# A nanobody against a bacterial thioredoxin domain-containing protein

The starting design was a nanobody (VHH) that set all three CDRs against a bacterial thioredoxin domain-containing protein, across a helix, some strands and a loop. All structures and binding effects described here were computed, and none was measured.

Target sequence: MKVIKINSLWCPACLIMNNLLDKVKDKYALDIIDYDYDEDHEKIKIYNIGKILPVIIFLDNNNKEIKRIIGELKIKELTKILDNLERGF

Starting nanobody: QVKLQESGGGLVQPGESLTLSCAVSVRDSIPAIMGWYRQAPGKQREMVASILVGGSTAYLDSVKGRFTVSRDNTKNTVKLQMNSLKPEDTAIYYCNAEIIEGSKLYDYWGQGTQVTVSS

Predicted starting complex, target first:
Amino acid sequence: MKVIKINSLWCPACLIMNNLLDKVKDKYALDIIDYDYDEDHEKIKIYNIGKILPVIIFLDNNNKEIKRIIGELKIKELTKILDNLERGF
Amino acid sequence: QVKLQESGGGLVQPGESLTLSCAVSVRDSIPAIMGWYRQAPGKQREMVASILVGGSTAYLDSVKGRFTVSRDNTKNTVKLQMNSLKPEDTAIYYCNAEIIEGSKLYDYWGQGTQVTVSS
């Protein structure tokens, strides 16, 4: 499953979500593409990112957005979302 | 091999319109992002317009309302309709496609097409 992750070095919630995604990425076969909110500003304009980070965007096999998470979650909330997305695949 | 072929550039008068087109040759993939960048002499390349598979768009502020980007995901083509052209729009326009393979994003670029708006 392809995942776009928009985060920043100055973002504590981004560190938390990075750690959670690293723990589950192999189980759910996540292919994570990282953008930096500040360095990649022009490229990420297309995703209409607000001021709350991280933003985690799940794509289908045709690269269409199917789910977006804004901010940090607990592991249980994240795995519930991932289980639901896996059933659509 | 990924190949991008641009067309539609030229010389126009202020207030006139042009349509740029780009065909993206890619095997078994739909580019995640397609779009247009431009570079004027002595300036850095800047994003003009981009479009997602789902149809969401972004524009450079100075072209918003005048330019419209669209894509055909069946043919992997992207078009830029440029209306109300100004001398400030004079630049080489580059087609761009961003293709995701695994955990990597690959940027591909066309050779560029000249757009000149007479002053």
């Amino acid at each position: 499953m392809k995942v776009i992750k928009i985060n920043s070095l100055w973002c504590p919630a981004c560190l938390i979500m990075n750690n959670l995604l690293d723990k589950v990425k192999d189980k759910y076969a996540l292919d994570i593409i990282d953008y930096d909110y500040d360095e990649d500003h022009e490229k990420i304009k297309i995703y209409n990112i607000g001021k709350i980070l991280p933003v985690i965007i799940f794509l289908d096999n045709n690269n269409k957005e199917i789910k977006r998470i804004i901010g940090e979650l607990k592991i249980k909330e994240l795995t519930k979302i991932l289980d639901n997305l896996e059933r659509g695949f | 091999q990924v190949k991008l072929q641009e067309s539609g550039g030229g010389l126009v008068q202020p207030g006139e319109s042009l349509t740029l087109s780009c065909a993206v040759s890619v095997r078994d993939s739909i580019p995640a992002i397609m779009g247009w960048y431009r570079q004027a002499p002595g300036k850095q390349r800047e994003m003009v317009a981009s479009i997602l598979v789902g149809g969401s768009t972004a524009y450079l502020d100075s072209v918003k309302g005048r330019f419209t980007v669209s894509r055909d995901n069946t043919k992997n083509t992207v078009k830029l309709q440029m209306n109300s052209l100004k001398p400030e729009d004079t630049a080489i326009y580059y087609c761009n496609a961003e293709i995701i393979e695994g955990s990597k994003l690959y940027d591909y670029w066309g050779q560029g097409t000249q757009v000149t708006v007479s002053s």

Numbering is sequential along each chain and follows no antibody scheme. On the target's helix, binder I33 lay against Y47, L52 against I46 and Y47, and A58 against K45 and I46. Nearby, binder M47 and Y59 made backbone hydrogen bonds to target E42 and K45, and binder D107 formed a salt bridge with target K43. On the target's loop, binder I30 rested on N62, A32 on N63, and V53 on N63 and K64. Binder I100 reached target K2 and I33 on the strands.

Each trial mutated the best design so far, the reference, and was judged against it.

## CDR1 and CDR3 at the target's loop and strands

Trial 1 swapped in I30R, and the nanobody ended up with about the same predicted binding as the reference. Like isoleucine, this CDR1 arginine leaned on target N62 and made a backbone hydrogen bond to N63. Its aliphatic stem probably stood in for the old side chain. I30 stayed.

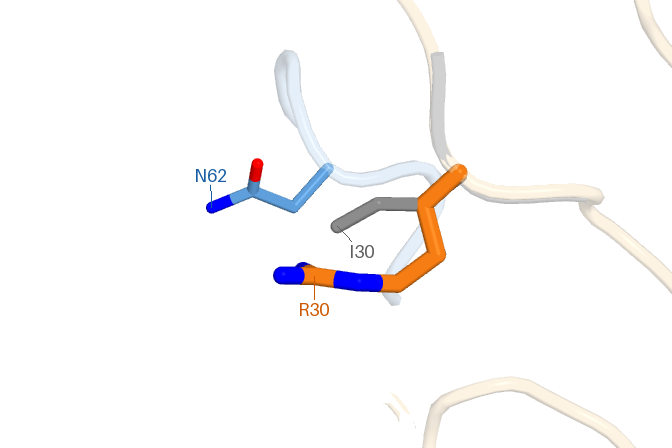
I30R beside target N62, with the old side chain gray, the new one orange and the target blue. These views use one predicted model apiece and draw its polar contacts as dashes; a bond that most other predictions lack is treated as absent in the text.

Trial 2 was I100P, which I read as a predicted gain for binding. This CDR3 position kept target K2 but traded target I33 for N63, so that it bridged strand and loop. Proline's ring also restricts the backbone and may have steadied CDR3 in a useful shape. The I100P design became the reference.

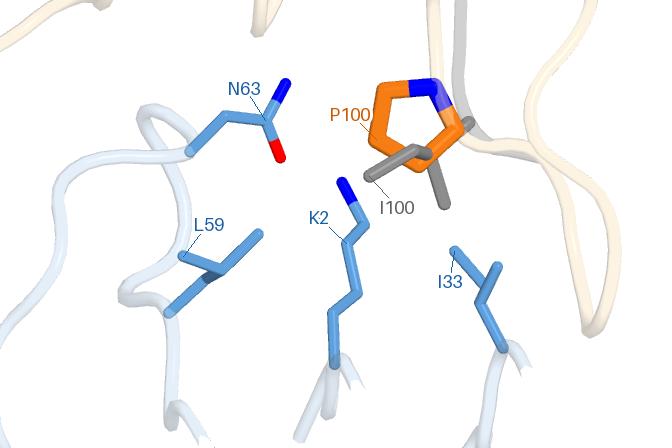
I100P with target K2, I33, L59 and N63.

When the binder carried I30G in trial 3, its predicted affinity fell. The backbone hydrogen bond to target N63 survived, and binder S29 gained a bond to the same residue, but the packing against N62 was gone. Taken with I30R, this suggested that the position needed a side chain to cover N62, though not necessarily a hydrophobic one.

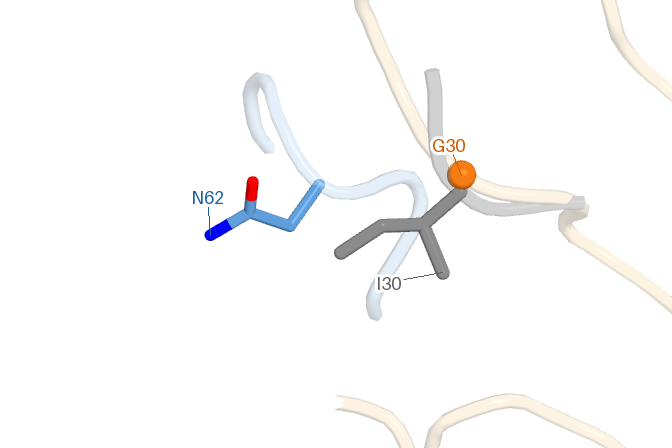
I30G beside target N62.

## CDR2 and the tip of CDR3

Given S56T in trial 4, modelled binding stayed about level. This CDR2 serine only grazed target I46, and threonine grazed I46 and N48. The extra methyl apparently buried too little surface to matter, and S56 was retained.

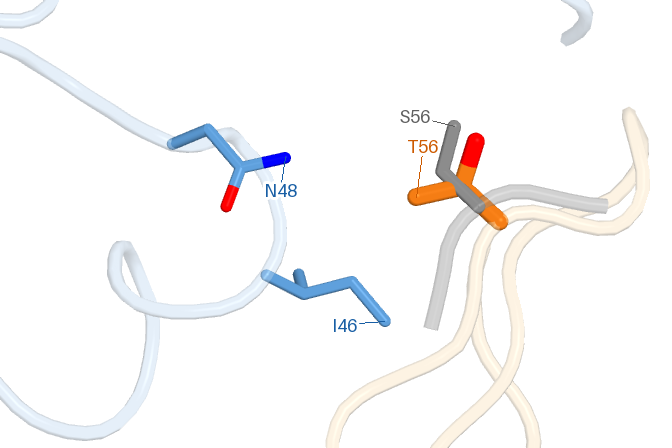
S56T with target I46 and N48.

For V53S in trial 5, the computed verdict was unfavorable. Valine had nestled against target N63 and K64, and serine gave that up for a hydrogen bond to the backbone of N62. Even polar residues offer carbon surfaces to pack against, and I suspect the new bond, which had to compete with water, was poor compensation.

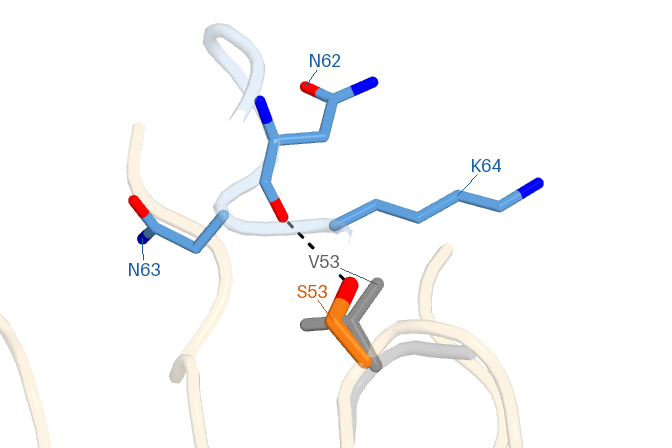
V53S with target N62, N63 and K64.

Incorporating G102L in trial 6 reduced predicted affinity. Glycine, in CDR3, had skimmed target D31 and I33, while leucine skimmed only D31. Binder S103 gained hydrogen bonds to D31, but the leucine itself found no hydrophobic surface to settle on, and it may have cost the loop some useful backbone freedom.

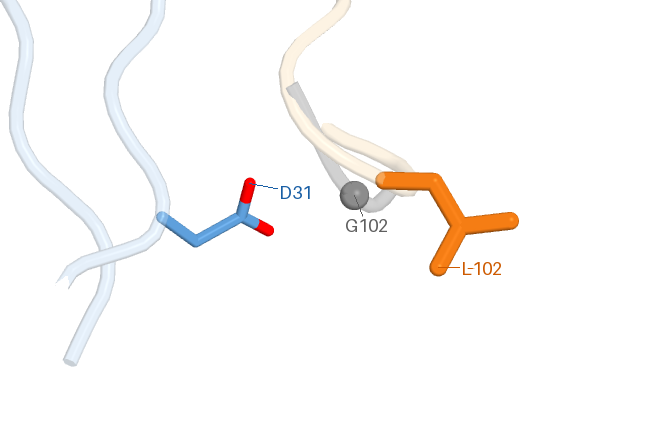
G102L beside target D31.

## CDR1 and CDR2 at the target's helix and loop

Trial 7 swapped in L52S and ended with a weaker predicted binder. The CDR2 leucine had covered target I46 and Y47, whereas serine scarcely reached I46. A small hydroxyl side chain is a poor partner for aliphatic and aromatic residues, so lost hydrophobic burial was the likely cause.

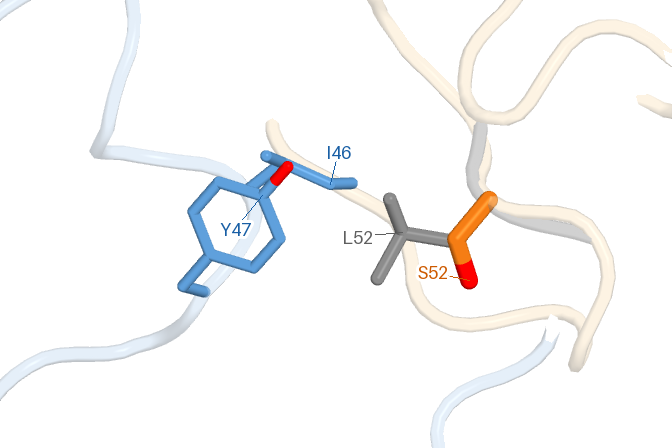
L52S with target I46 and Y47.

Trial 8, V53L, was to my eye a large loss for predicted binding. Where valine had fitted against target N63 and K64, the leucine variant could not be placed reliably on the target, leaving no new contacts to interpret. Leucine is longer and branches farther out, which suggested that shape mattered here beyond hydrophobicity.

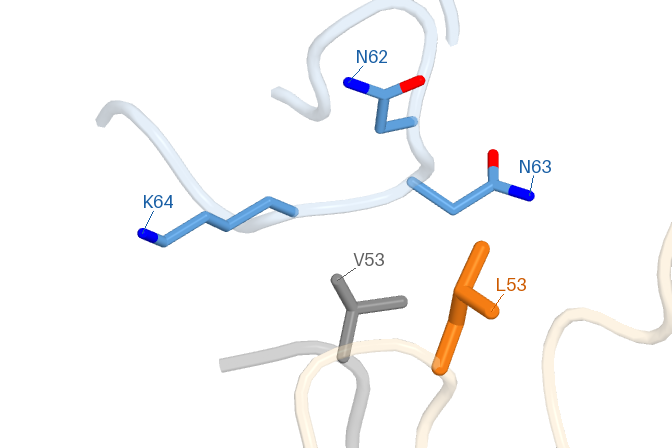
V53L with target N62, N63 and K64.

When the binder carried I33W in trial 9, its expected affinity fell steeply. This CDR1 isoleucine had rested on target Y47, and with tryptophan no dependable binding mode emerged. An aromatic pairing can look attractive on paper, but the rigid indole probably did not fit the space that isoleucine had filled.

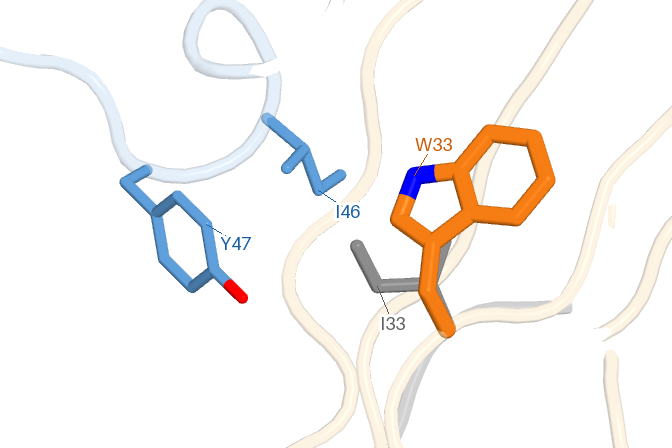
I33W laid onto the earlier design's pose, with target I46 and Y47.

## CDR3 along the target's strands

Given K104Y in trial 10, predicted binding stayed roughly level. Lysine and tyrosine each made only glancing contact with target I33. The position seemed too peripheral for the exchange of a charge for a ring to register, and K104 stayed.

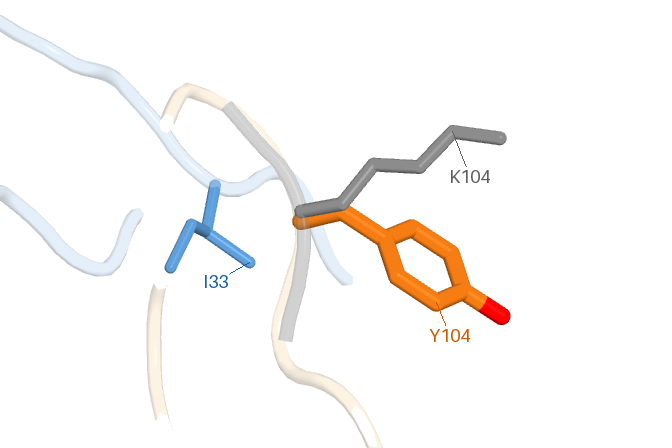
K104Y beside target I33.

For G102R in trial 11, the predicted verdict on binding was unfavorable. Glycine's light touch on target D31 and I33 gave way to a backbone hydrogen bond to D31, and binder S103 again bonded to that aspartate, though no salt bridge appeared. The contacts did not explain the loss. Since leucine had also done worse, I would infer that glycine's small size or flexibility was what counted.

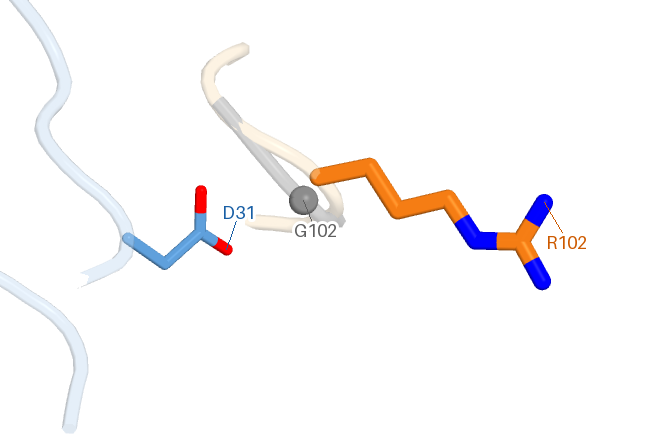
G102R beside target D31.

## CDR2 and its CDR1 neighbour

Incorporating T57L in trial 12 lowered computed affinity. Threonine and leucine both just brushed target I46, so the contacts offered no explanation. Possibly the β-branched threonine better supported the local backbone of CDR2.

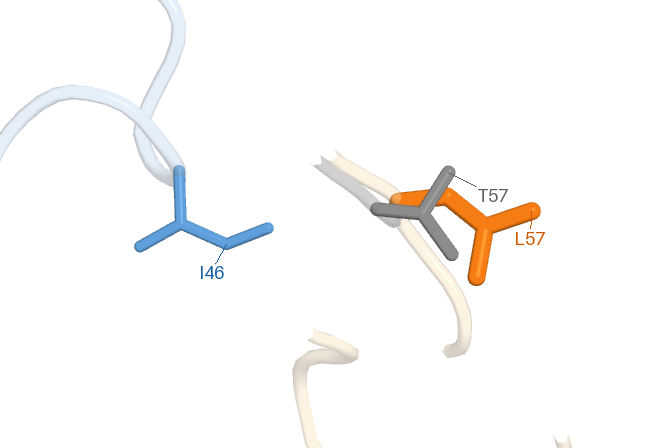
T57L beside target I46.

Trial 13 swapped in S56W, and the nanobody came out a far weaker predicted binder. Serine had sat at the fringe of target I46, while the tryptophan variant had no trustworthy placement. With threonine tolerated, the simplest reading was that the site had room for an extra methyl but not for an indole.

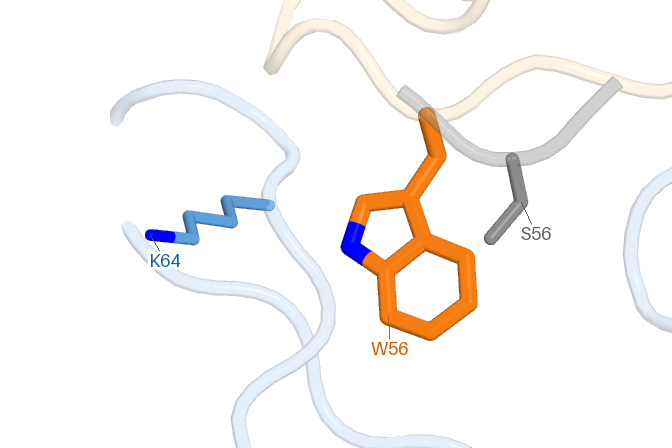
S56W beside target K64.

Trial 14 was I33K, which I read as a severe loss for modelled binding. The binder gave up the isoleucine that had met target Y47, and no convincing complex resulted. Lysine's charge would be costly to bury and might also be repelled by target K43. Together with I33W, this pointed to a need for a moderately sized, nonpolar side chain.

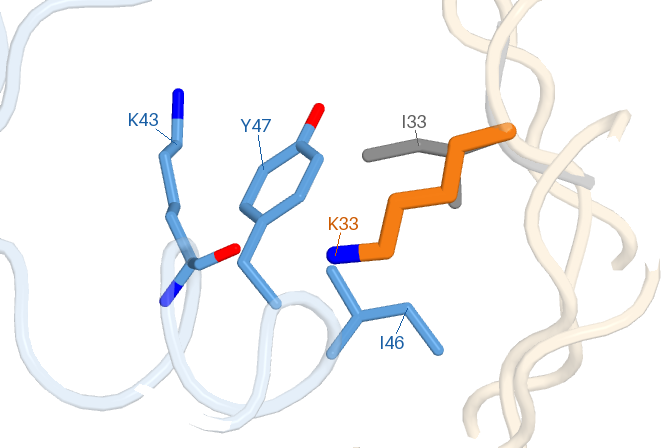
I33K laid onto the earlier design's pose, with target K43, I46 and Y47.

When the binder carried V53Q in trial 15, its predicted affinity fell sharply. An amide might seem a natural partner for target N63 and K64, yet valine's fit against them gave way to an uncertain binding mode. Serine, leucine and glutamine had all done worse, consistent with a site suited to a short, branched, nonpolar residue.

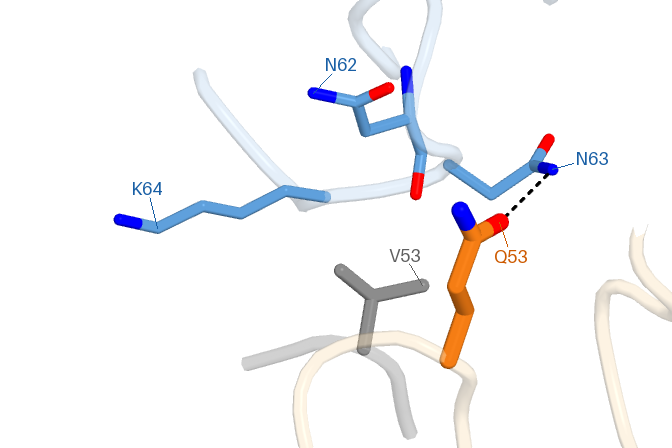
V53Q with target N62, N63 and K64.

Given G54Q in trial 16, predicted binding rose. Glycine had hardly reached target K64, but glutamine lay against it. Its methylenes could plausibly cover part of the lysine's long stem while the amide stayed hydrated, extending the patch beside binder V53. G54Q joined I100P in the reference.

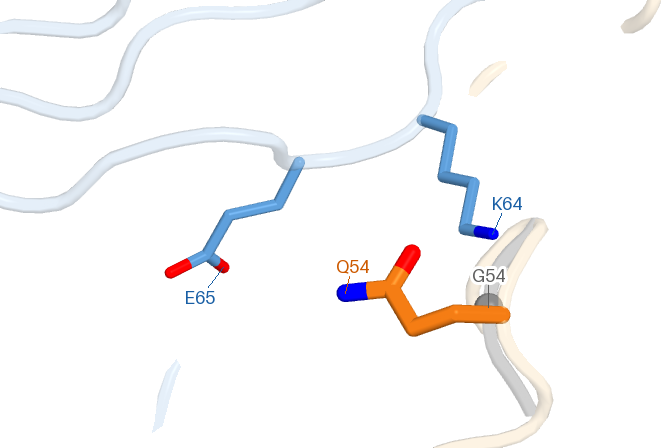
G54Q with target K64 and E65.

## CDR3 and CDR1 around target N63

For P100T in trial 17, the computed verdict was strongly unfavorable. Threonine kept the contact with target K2 and hydrogen-bonded to it, but moved from N63 back to target I33, as isoleucine had sat. Elsewhere, binder E98 bonded to target Y35 and binder S103 to the backbone of target I32, while binder I30 lost its packing against N62. Proline's rigidity and its contact at the target's loop were apparently worth more than the added hydrogen bonds.

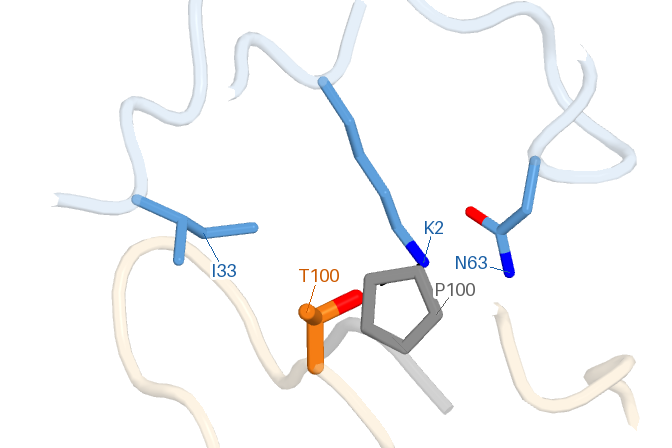
P100T with target K2, I33 and N63.

Incorporating A32Y in trial 18 greatly reduced predicted affinity. This CDR1 alanine had been tucked against target N63, and the tyrosine variant could not be positioned with any certainty. Its long, rigid ring and hydroxyl may have been a poor match for the space near target I4, Y47 and L59.

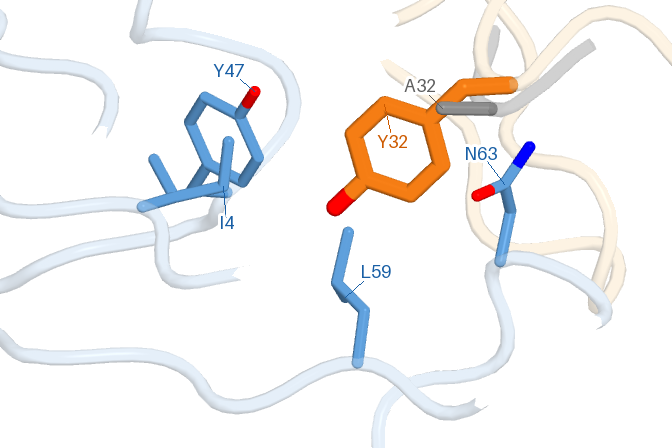
A32Y with target I4, Y47, L59 and N63.

Trial 19 swapped in A32L, and the nanobody ended up a stronger predicted binder. Leucine met target N63 as alanine had, and binder S103 gained a hydrogen bond to the backbone of target I32. Meanwhile binder I33 left target Y47, binder Y59 lost its backbone bond to K45, and binder E98 lost a salt bridge with K43. That exchange did not obviously explain the gain. Perhaps leucine filled the space better than alanine while adapting to it as tyrosine could not. A32L was kept.

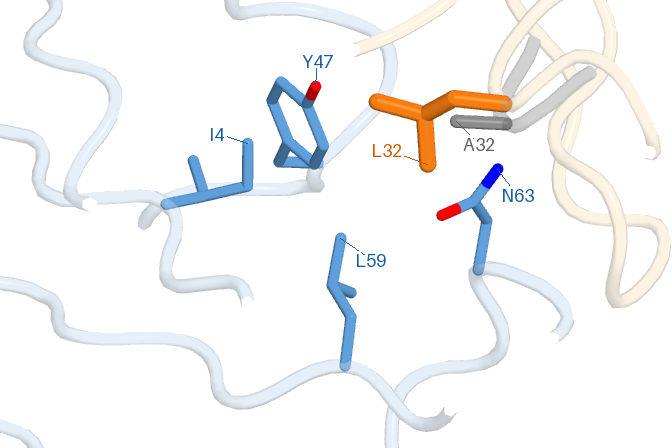
A32L with target I4, Y47, L59 and N63.

## The whole interface

The best design carried A32L, G54Q and I100P. It was predicted to bind far better than the start, with a confidently modelled interface.

Final nanobody: QVKLQESGGGLVQPGESLTLSCAVSVRDSIPLIMGWYRQAPGKQREMVASILVQGSTAYLDSVKGRFTVSRDNTKNTVKLQMNSLKPEDTAIYYCNAEIPEGSKLYDYWGQGTQVTVSS

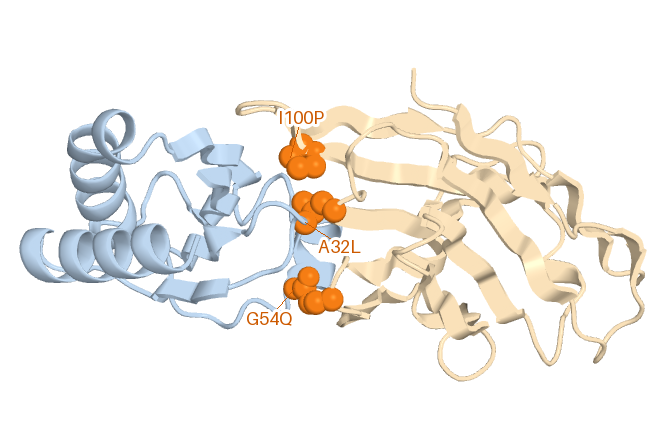
The final complex, with the target pale blue, the binder pale orange and the side chains changed by A32L, G54Q and I100P as orange spheres.

The predictions favor close packing around the target's N62–K64 loop. On the binder, that means a side chain at 30 able to cover N62 (isoleucine or arginine), leucine at 32, valine at 53, glutamine at 54 against K64, and proline at 100 between K2 and N63. Against the target's helix they favor medium-sized aliphatic residues: in the final model, binder L52 covered I46 and Y47, with binder I33 and the smaller A58 also on I46. Along the strands they favor keeping binder G102. Nearby, binder S103 bonded to the backbone of target I32 and binder L105 rested on target I33, though neither was varied.

The predictions argue against large aromatics at binder positions 32, 33 and 56, lysine at 33, longer side chains at 53, leucine at 57, and trimming away the packing at 30, 52 or 53. They also caution against choosing a mutation for its hydrogen bonds alone, since on this surface several variants gained such bonds and still lost predicted affinity.